The target is a cupin domain-containing protein from Burkholderiales. Its binding site is a patch of largely hydrophobic strand residues, bordered by loops and by polar and charged side chains.

Target sequence: MALTHAVPGQPIDIRPLGDALGASASHALMKTHALELMRIVLMEGDQLPPHSAYGECTLQCIEGLVEVEEGGVVHELYPQQVVLLRARGEHAVRAVRDSSLLLTVQLPQGQPGSRSSTTHEEDELAAEDDRPFP

Starting binder: DEDDEDITDPRFWELFMEELFIATMALANSLRRIISLRRQIREARGVSPARERELRRQLAAAIKRHRLNVEEYLDVVRRFAEEIAAALARQQ

Folding the sequences together gives this model.
């Protein structure tokens, strides 16, 4: 069951799951028009394969240890460390140990006319194999 | 309200795809782990009782987590469907 989205002003508990980690699921913690937070649970060896998100993301390690690949470079992410992931850039994650992470996704705010082809490819952060458009 | 979801907005679909991606990979990962643990249990059976006991404990937890991943996946899909329905109702 997904947890209820947070009410403004109410804190969300993101402490390590500890002994409950292996029996827990990834889930959304909070969503607004501009921001989405998710707790991600990965058991040792689990992967998030190469994927891009529409907006910029931060990924924080709450517990465990993960490797984060961006631009072909792999970085280890230890508890209480956070990494920035570029919008529309490909990222991959692999759990070196049983881990939980906090994913924060920034949802782009529209400027006037922001939907004029500025979706995936306009920022040129995605690979060219996606159809670039004018 | 003007701030309600607009299903013609590509950002609406991108947000849903992100949640769906995470939920889908969780299912794939937990299933792979269950399959892997079952194989490891078969290899440990009759050879190392201590290892088999630990692996069975891990399997029980993995099965519980897989069930939660299924529930989370279905919840993501349900919430998306509800947002679409609400958006369509507003257009009338």
């Amino acid at each position: 069951m997904a947890l209820t989205h947070a009410v403004p002003g109410q804190p969300i508990d993101i402490r390590p799951l500890g002994d409950a980690l292996g029996a827990s699921a990834s889930h959304a913690l909070m969503k607004t028009h501009a921001l989405e937070l998710m707790r991600i649970v990965l058991m040792e060896g689990d992967q998030l394969p190469p994927h891009s998100a529409y907006g910029e993301c931060t990924l924080q390690c709450i517990e465990g240890l993960v490797e984060v690949e961006e631009g072909g470079v792999v970085h280890e992410l230890y508890p209480q460390q956070v990494v920035l992931l570029r919008a529309r850039g490909e990222h991959a994650v692999r759990a070196v140990r049983d881990s939980s992470l906090l994913l924060t996704v920034q949802l782009p705010q529209g400027q006037p006319g922001s939907r004029s082809s500025t979706t995936h490819e306009e920022d040129e952060l995605a690979a060219e194999d996606d159809r670039p458009f004018p | 309200d003007e701030d309600d979801e607009d299903i013609t907005d590509p950002r609406f679909w991108e947000l849903f795809m992100e949640e769906l991606f995470i939920a889908t990979m969780a299912l794939a990962n937990s299933l792979r782990r269950i399959i892997s643990l079952r194989r490891q249990i078969r290899e440990a059976r009759g050879v190392s009782p201590a290892r088999e006991r630990e692996l069975r404990r891990q399997l029980a937890a993995a099965i519980k987590r897989h069930r939660l991943n299924v529930e989370e996946y279905l919840d993501v899909v349900r919430r998306f469907a509800e947002e679409i329905a609400a958006a369509l109702a507003r257009q009338q």

The binder lays two helices across this site. The first runs past target Tyr54, His51, Pro49 and Leu48, and the second follows the target from Gly22 to His27. All structures and binding effects here are computed estimates that would need confirming by experiment.

## Glu5Asp

The predicted outcome of Glu5Asp is no real change in binding. Neither acid makes a lasting target contact from this binder loop, though binder Arg11 now touches target Gly110. The starting binder remains the working design.

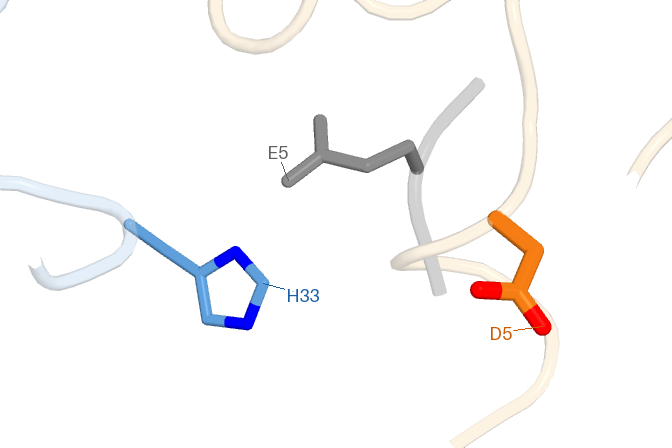
Glu5Asp near target His33, with the old side chain in gray, the new one in orange and the target in blue. Dashes in these pictures mark polar contacts in a single prediction; the text follows the consensus of the predictions, so the two can differ.

## Phe21Ser

Phe21Ser is worth a look, because it severely impairs predicted binding. The phenylalanine, on the first helix, rests against target Pro49 and His51, and with serine the binder cannot be placed reliably. A small hydroxyl side chain probably cannot cover those two rings.

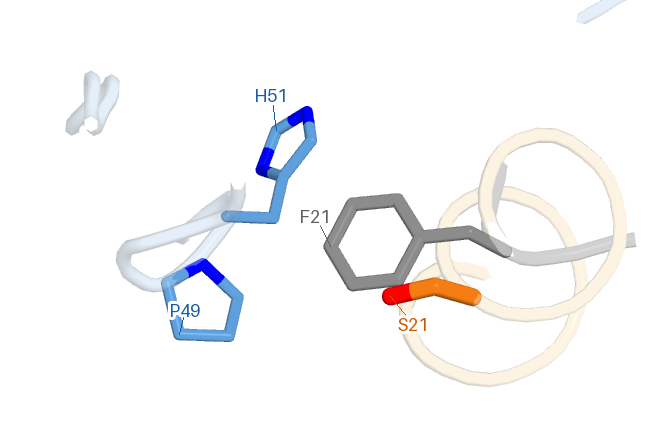
Phe21Ser beside target Pro49 and His51.

## Phe21His

When Phe21His is modeled, the complex is destabilized. Histidine holds neither target Pro49 nor His51, and the binder shifts, separating its Ile22 from target Leu48. A ring alone seems insufficient when it is smaller and more polar, so Phe21 stays.

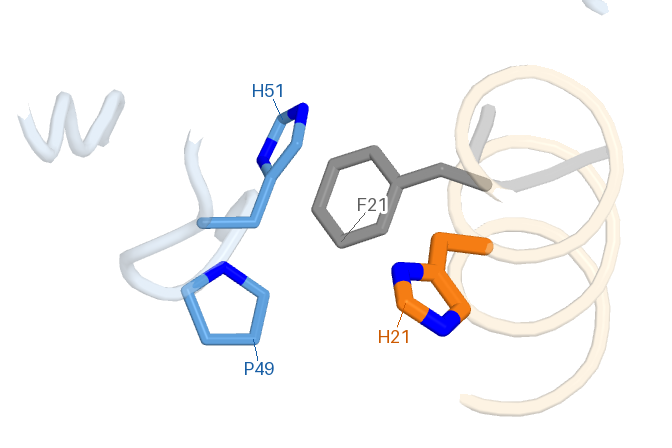
Phe21His beside target Pro49 and His51.

## Ala61Val

Ala61Val in the second helix is expected to leave affinity intact. Alanine grazes target Gly22 and Ala23, and valine grazes only Gly22. The added methyl groups apparently find little to bury, and the working design keeps alanine.

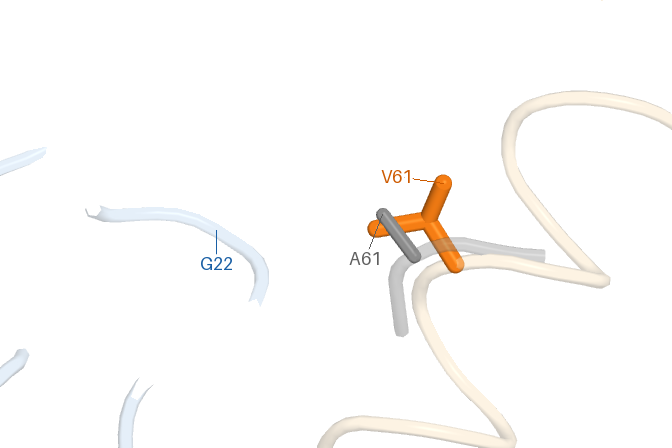
Ala61Val next to target Gly22.

## Phe21Pro and Arg65Gln

The computed outcome of Phe21Pro with Arg65Gln is a loss of binding. Proline gives up the packing against target Pro49 and His51. On the second helix, glutamine hydrogen-bonds to the backbone of target Ser24, but lacks arginine's salt bridge to Asp46 and its contacts with Gly22 and Met43. Either replacement could be responsible, and neither is kept.

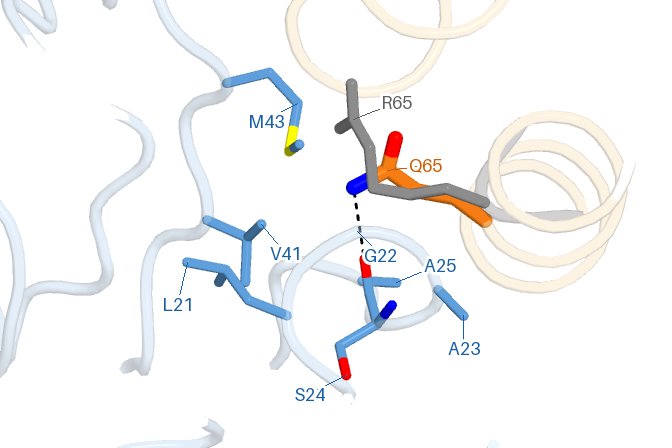
Arg65Gln among target residues Leu21 to Ala25, Val41 and Met43.

## Arg33Pro

Arg33Pro deserves a look, because it improves predicted binding. Arginine on the first helix leans on target Met43, whereas proline has no persistent partner. The binder shifts, bringing its Leu68 against target Ala23 and its Glu72 against target Ser26, while its Arg65 loses the salt bridge to target Asp46. Proline tends to disturb a helix, so the benefit may come indirectly from reseating the binder. This variant becomes the working design.

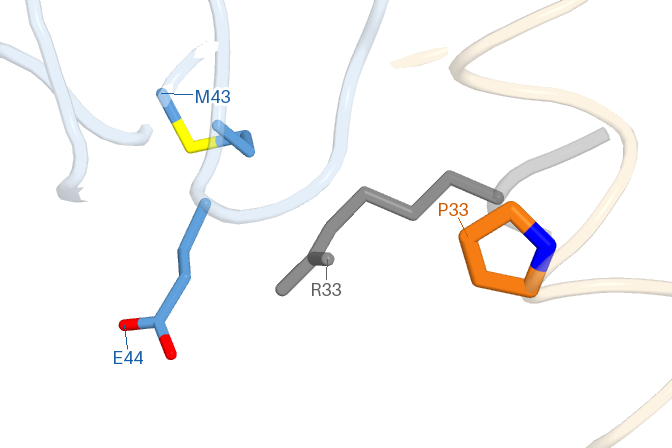
Arg33Pro near target Met43 and Glu44.

## Leu15Arg

When Leu15Arg is modeled, the complex is greatly destabilized. Leucine on the first helix sits against target Lys31 and Leu107, and arginine leaves no dependable binding arrangement. A long, positive side chain is probably unwelcome between a lysine and a hydrophobic neighbor. Leu15 stays.

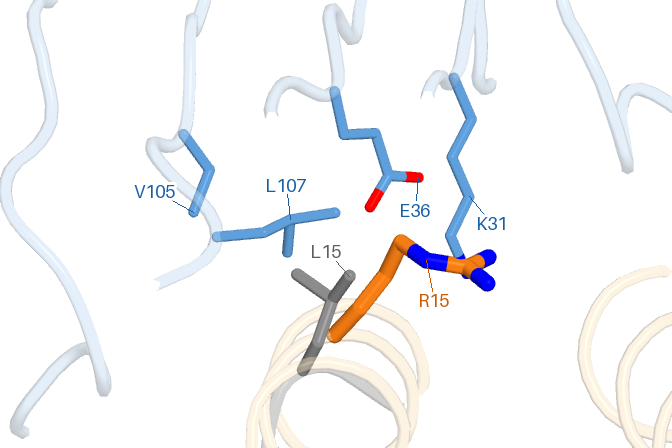
Leu15Arg overlaid on the earlier design's pose, with target Lys31, Glu36, Val105 and Leu107.

## Asn29Leu

Asn29Leu in the first helix is expected to lower affinity sharply. Both side chains touch target Asp46, but only asparagine can hydrogen-bond to the backbone of target Gln47. The binder moves and loses polar contacts elsewhere too, suggesting that this bond helps position the helix. Asn29 is retained.

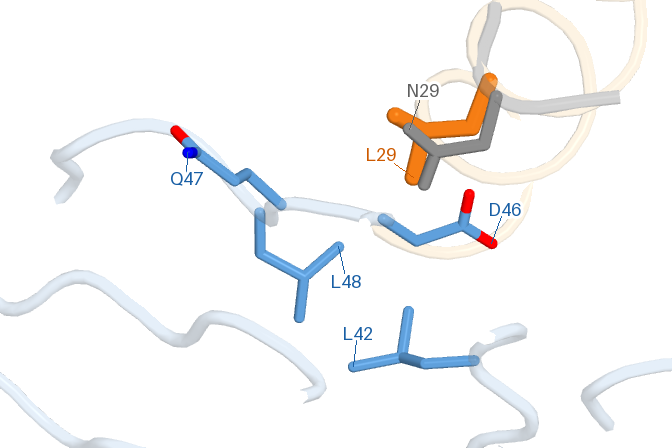
Asn29Leu with target Leu42, Asp46, Gln47 and Leu48.

## Glu5Leu and Glu72Trp

The predicted outcome of Glu5Leu with Glu72Trp is a gain in binding. In the loop, leucine reaches target Gln109 where glutamate had no steady partner. On the second helix, tryptophan keeps glutamate's contacts with target Ser26 and His27 and extends to Ala28 and Met38.

As the binder resettles, its Leu15 trades target Leu107 for Pro108 and gains a backbone hydrogen bond to target Lys31. The broad indole plausibly buries more hydrophobic surface, but the two replacements' contributions cannot be separated. Both join Arg33Pro in the working design.

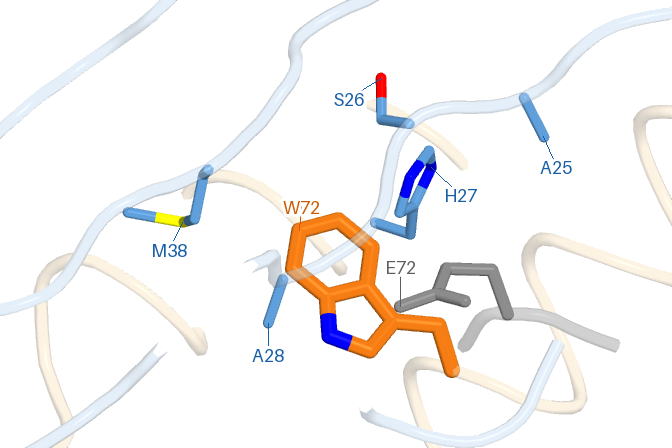
Glu72Trp with target Ala25, Ser26, His27, Ala28 and Met38.

## Glu2Arg

Glu2Arg is worth noting, because it reverses a charge without moving predicted binding. Glutamate in the binder's loop only brushes target Gly110, while arginine hydrogen-bonds to the backbone of target Thr32. A bond from a presumably mobile chain end may be worth little, and the replacement is not kept.

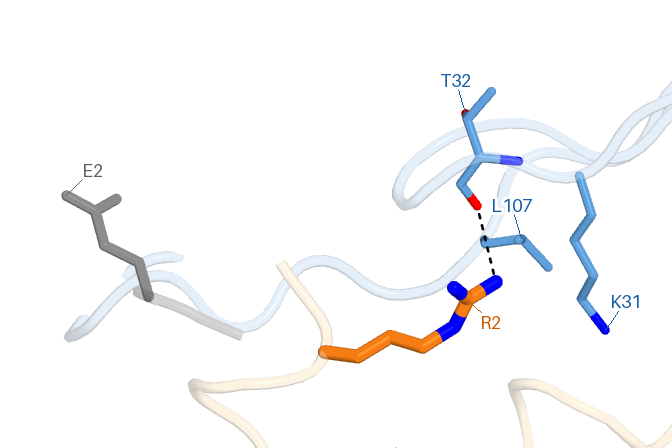
Glu2Arg near target Lys31, Thr32 and Leu107, with the old binder overlaid on the new pose.

## Leu68Gly

When Leu68Gly is modeled, the complex is stabilized. Leucine on the second helix presses against target Ala25, which glycine hardly reaches. Binder Asn69 now packs there instead, and binder Arg65 regains its salt bridge to target Asp46 while moving a hydrogen bond from the backbone of target Ser24 to that of Val41. Removing bulk seems to let these neighbors fit better. Gly68 enters the working design.

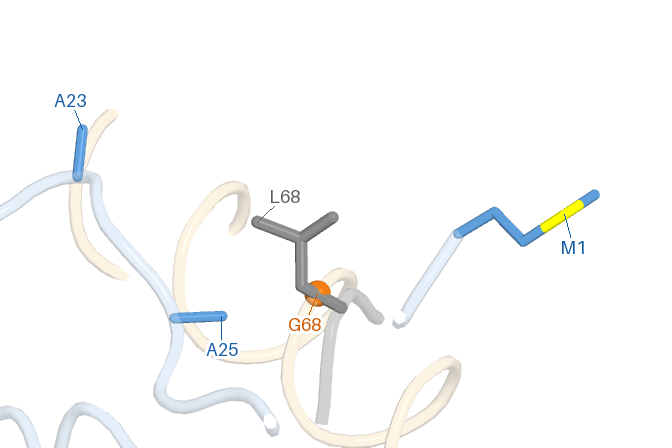
Leu68Gly near target Met1, Ala23 and Ala25.

## Phe16Gly

Phe16Gly in the first helix is expected to leave affinity about the same. Either residue only skims target Lys31, so the ring apparently contributes little. Binder Arg65 exchanges its links to target Val41 and Asp46 for a hydrogen bond to the Gly22 backbone. The working design is unchanged.

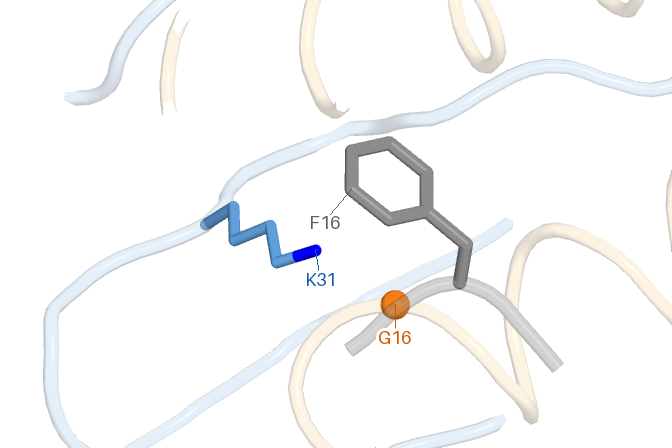
Phe16Gly beside target Lys31.

## Glu18Ser

The computed outcome of Glu18Ser is a large loss of binding. From the first helix, glutamate hydrogen-bonds to target His51 and lies against Ala53 and Leu103. Serine, seemingly too short for either job, just grazes target Ser52 and Ala53. The binder shifts, and its Glu19 comes away from target Glu36 and Met38. Glu18 stays.

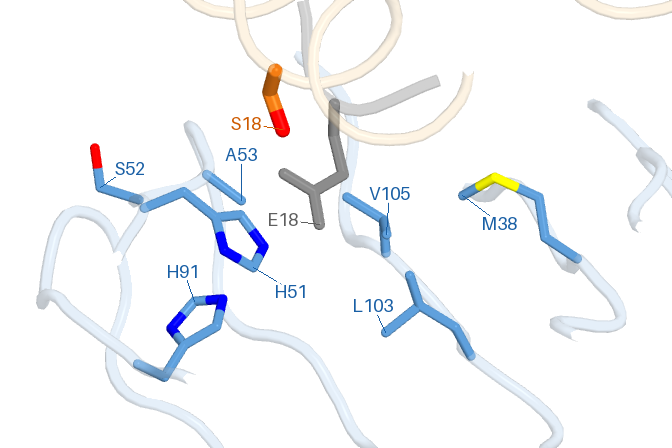
Glu18Ser with target residues including His51, Ser52, Ala53 and Leu103.

## Asn29Leu and Trp72Glu

The pairing of Asn29Leu and Trp72Glu merits a look, because it badly impairs predicted binding. The binder is displaced, and its Leu29 meets target Ser26 rather than Asp46 and Gln47. Binder Glu72 gives up tryptophan's packing for a salt bridge to target Lys31, close to the like charge of target Glu36. Asn29Leu is already damaging alone in an earlier design, so the cost of losing tryptophan is unclear. Neither is carried forward.

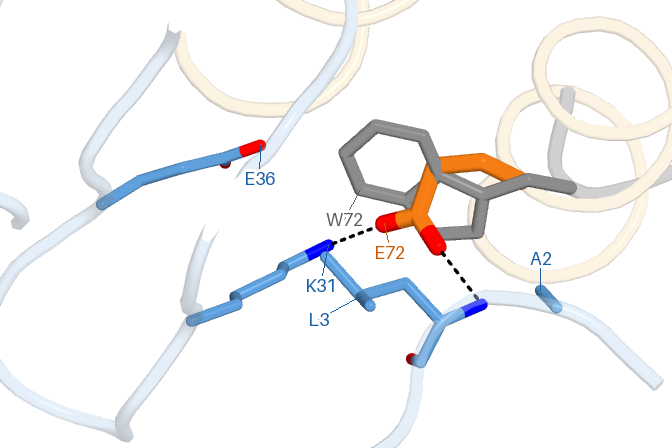
Trp72Glu near target Ala2, Leu3, Lys31 and Glu36, with the old binder overlaid on the new pose.

## Glu19Leu

When Glu19Leu is modeled, the complex is destabilized. This first-helix glutamate forms a salt bridge with target Lys31, despite lying against the acidic Glu36. Leucine keeps only the contact with target Met38, and in the shifted complex binder Glu18 loses its hydrogen bond to target His51. The salt bridge appears to outweigh the repulsion, and Glu19 is retained.

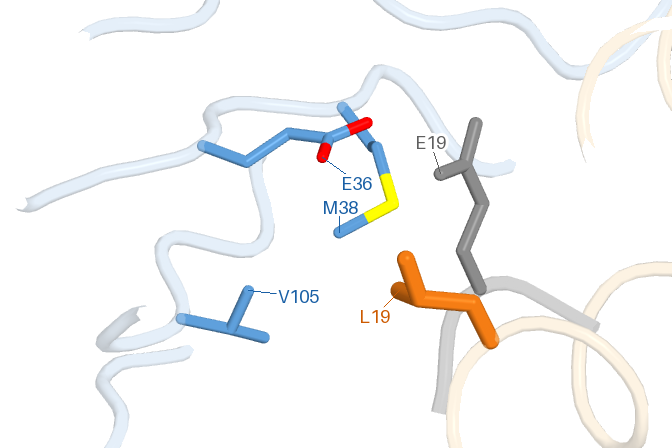
Glu19Leu near target Glu36, Met38 and Val105, with the old binder overlaid on the new pose.

## Leu15Val

Leu15Val in the binder is expected to lower affinity. Valine still touches target Pro108, but the binder shifts, losing the backbone hydrogen bond to target Lys31 and the bond from its Glu18 to target His51. Taken with arginine, this shorter, beta-branched residue suggests that the position needs leucine's shape as well as its hydrophobicity. Leucine stays.

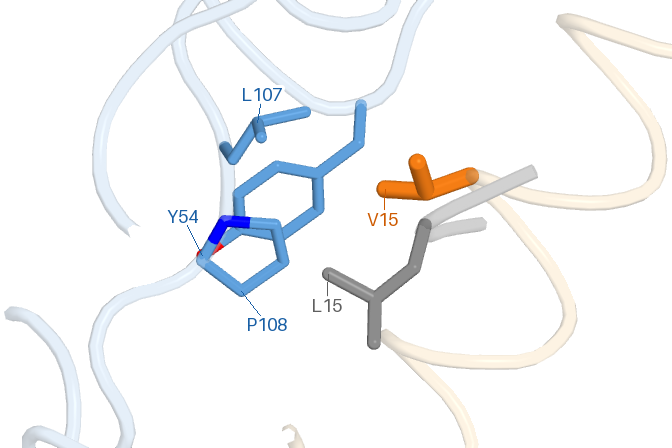
Leu15Val with target Tyr54, Leu107 and Pro108.

## Asn69Phe

The predicted outcome of Asn69Phe is a severe loss of binding. Asparagine on the second helix fits against target Ala25 and hydrogen-bonds to the Ser26 backbone. With phenylalanine no reliable complex emerges, probably because the ring is too bulky and cannot make that bond. Asn69 is kept.

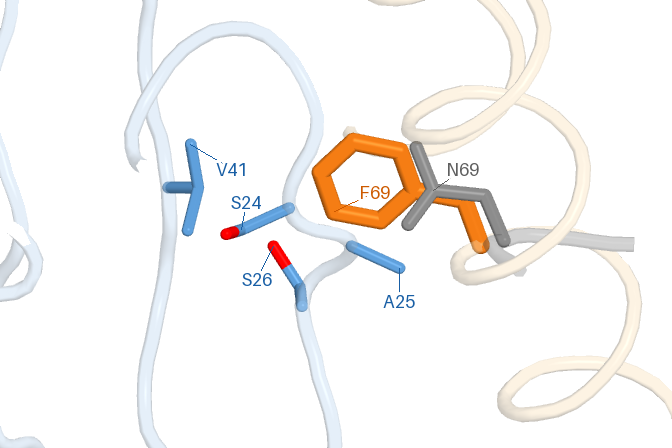
Asn69Phe overlaid on the earlier design's pose, with target Ser24, Ala25, Ser26 and Val41.

## What the target wants

The best design carries Glu5Leu, Arg33Pro, Leu68Gly and Glu72Trp. Its interface is modeled with confidence, and it is predicted to bind far better than the starting binder.

Final binder: DEDDLDITDPRFWELFMEELFIATMALANSLRPIISLRRQIREARGVSPARERELRRQLAAAIKRHRGNVEWYLDVVRRFAEEIAAALARQQ

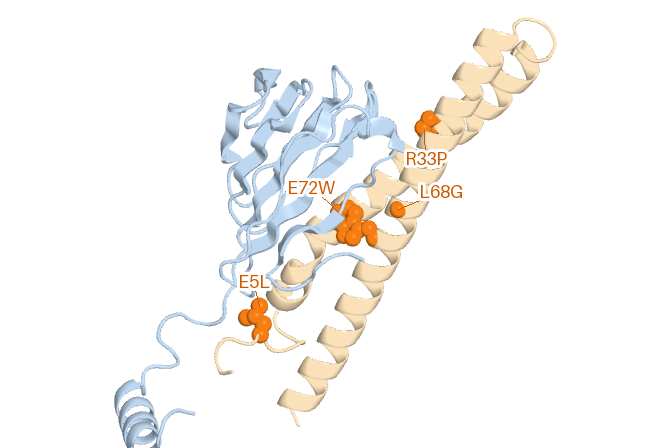
The final complex, with the target in pale blue, the binder in pale orange and the side chains that differ from the start as orange spheres.

On the binder's first helix, the predictions favor leucine at 15 against target Pro108 and phenylalanine at 21 over target Pro49 and His51. Binder Ile22 and Met25 continue that hydrophobic face around target Leu48, though neither is varied here. Polar anchors matter too: glutamate at 18 for target His51, glutamate at 19 for target Lys31, and asparagine at 29 for the backbone of target Gln47. Proline is preferred to arginine at 33, apparently for its effect on the fit.

On the second helix, the predictions favor glycine over leucine at 68 and asparagine at 69 against the target backbone, with binder Arg65 nearby reaching target Asp46. Tryptophan at 72 and leucine at loop position 5 are supported as a pair. The replacements tried at binder positions 2, 16 and 61 make little difference. The changes to avoid are shrinking binder Phe21 or Glu18, putting a positive charge or a beta-branch at 15, and exchanging the polar anchors at 19, 29 or 69 for hydrophobic side chains.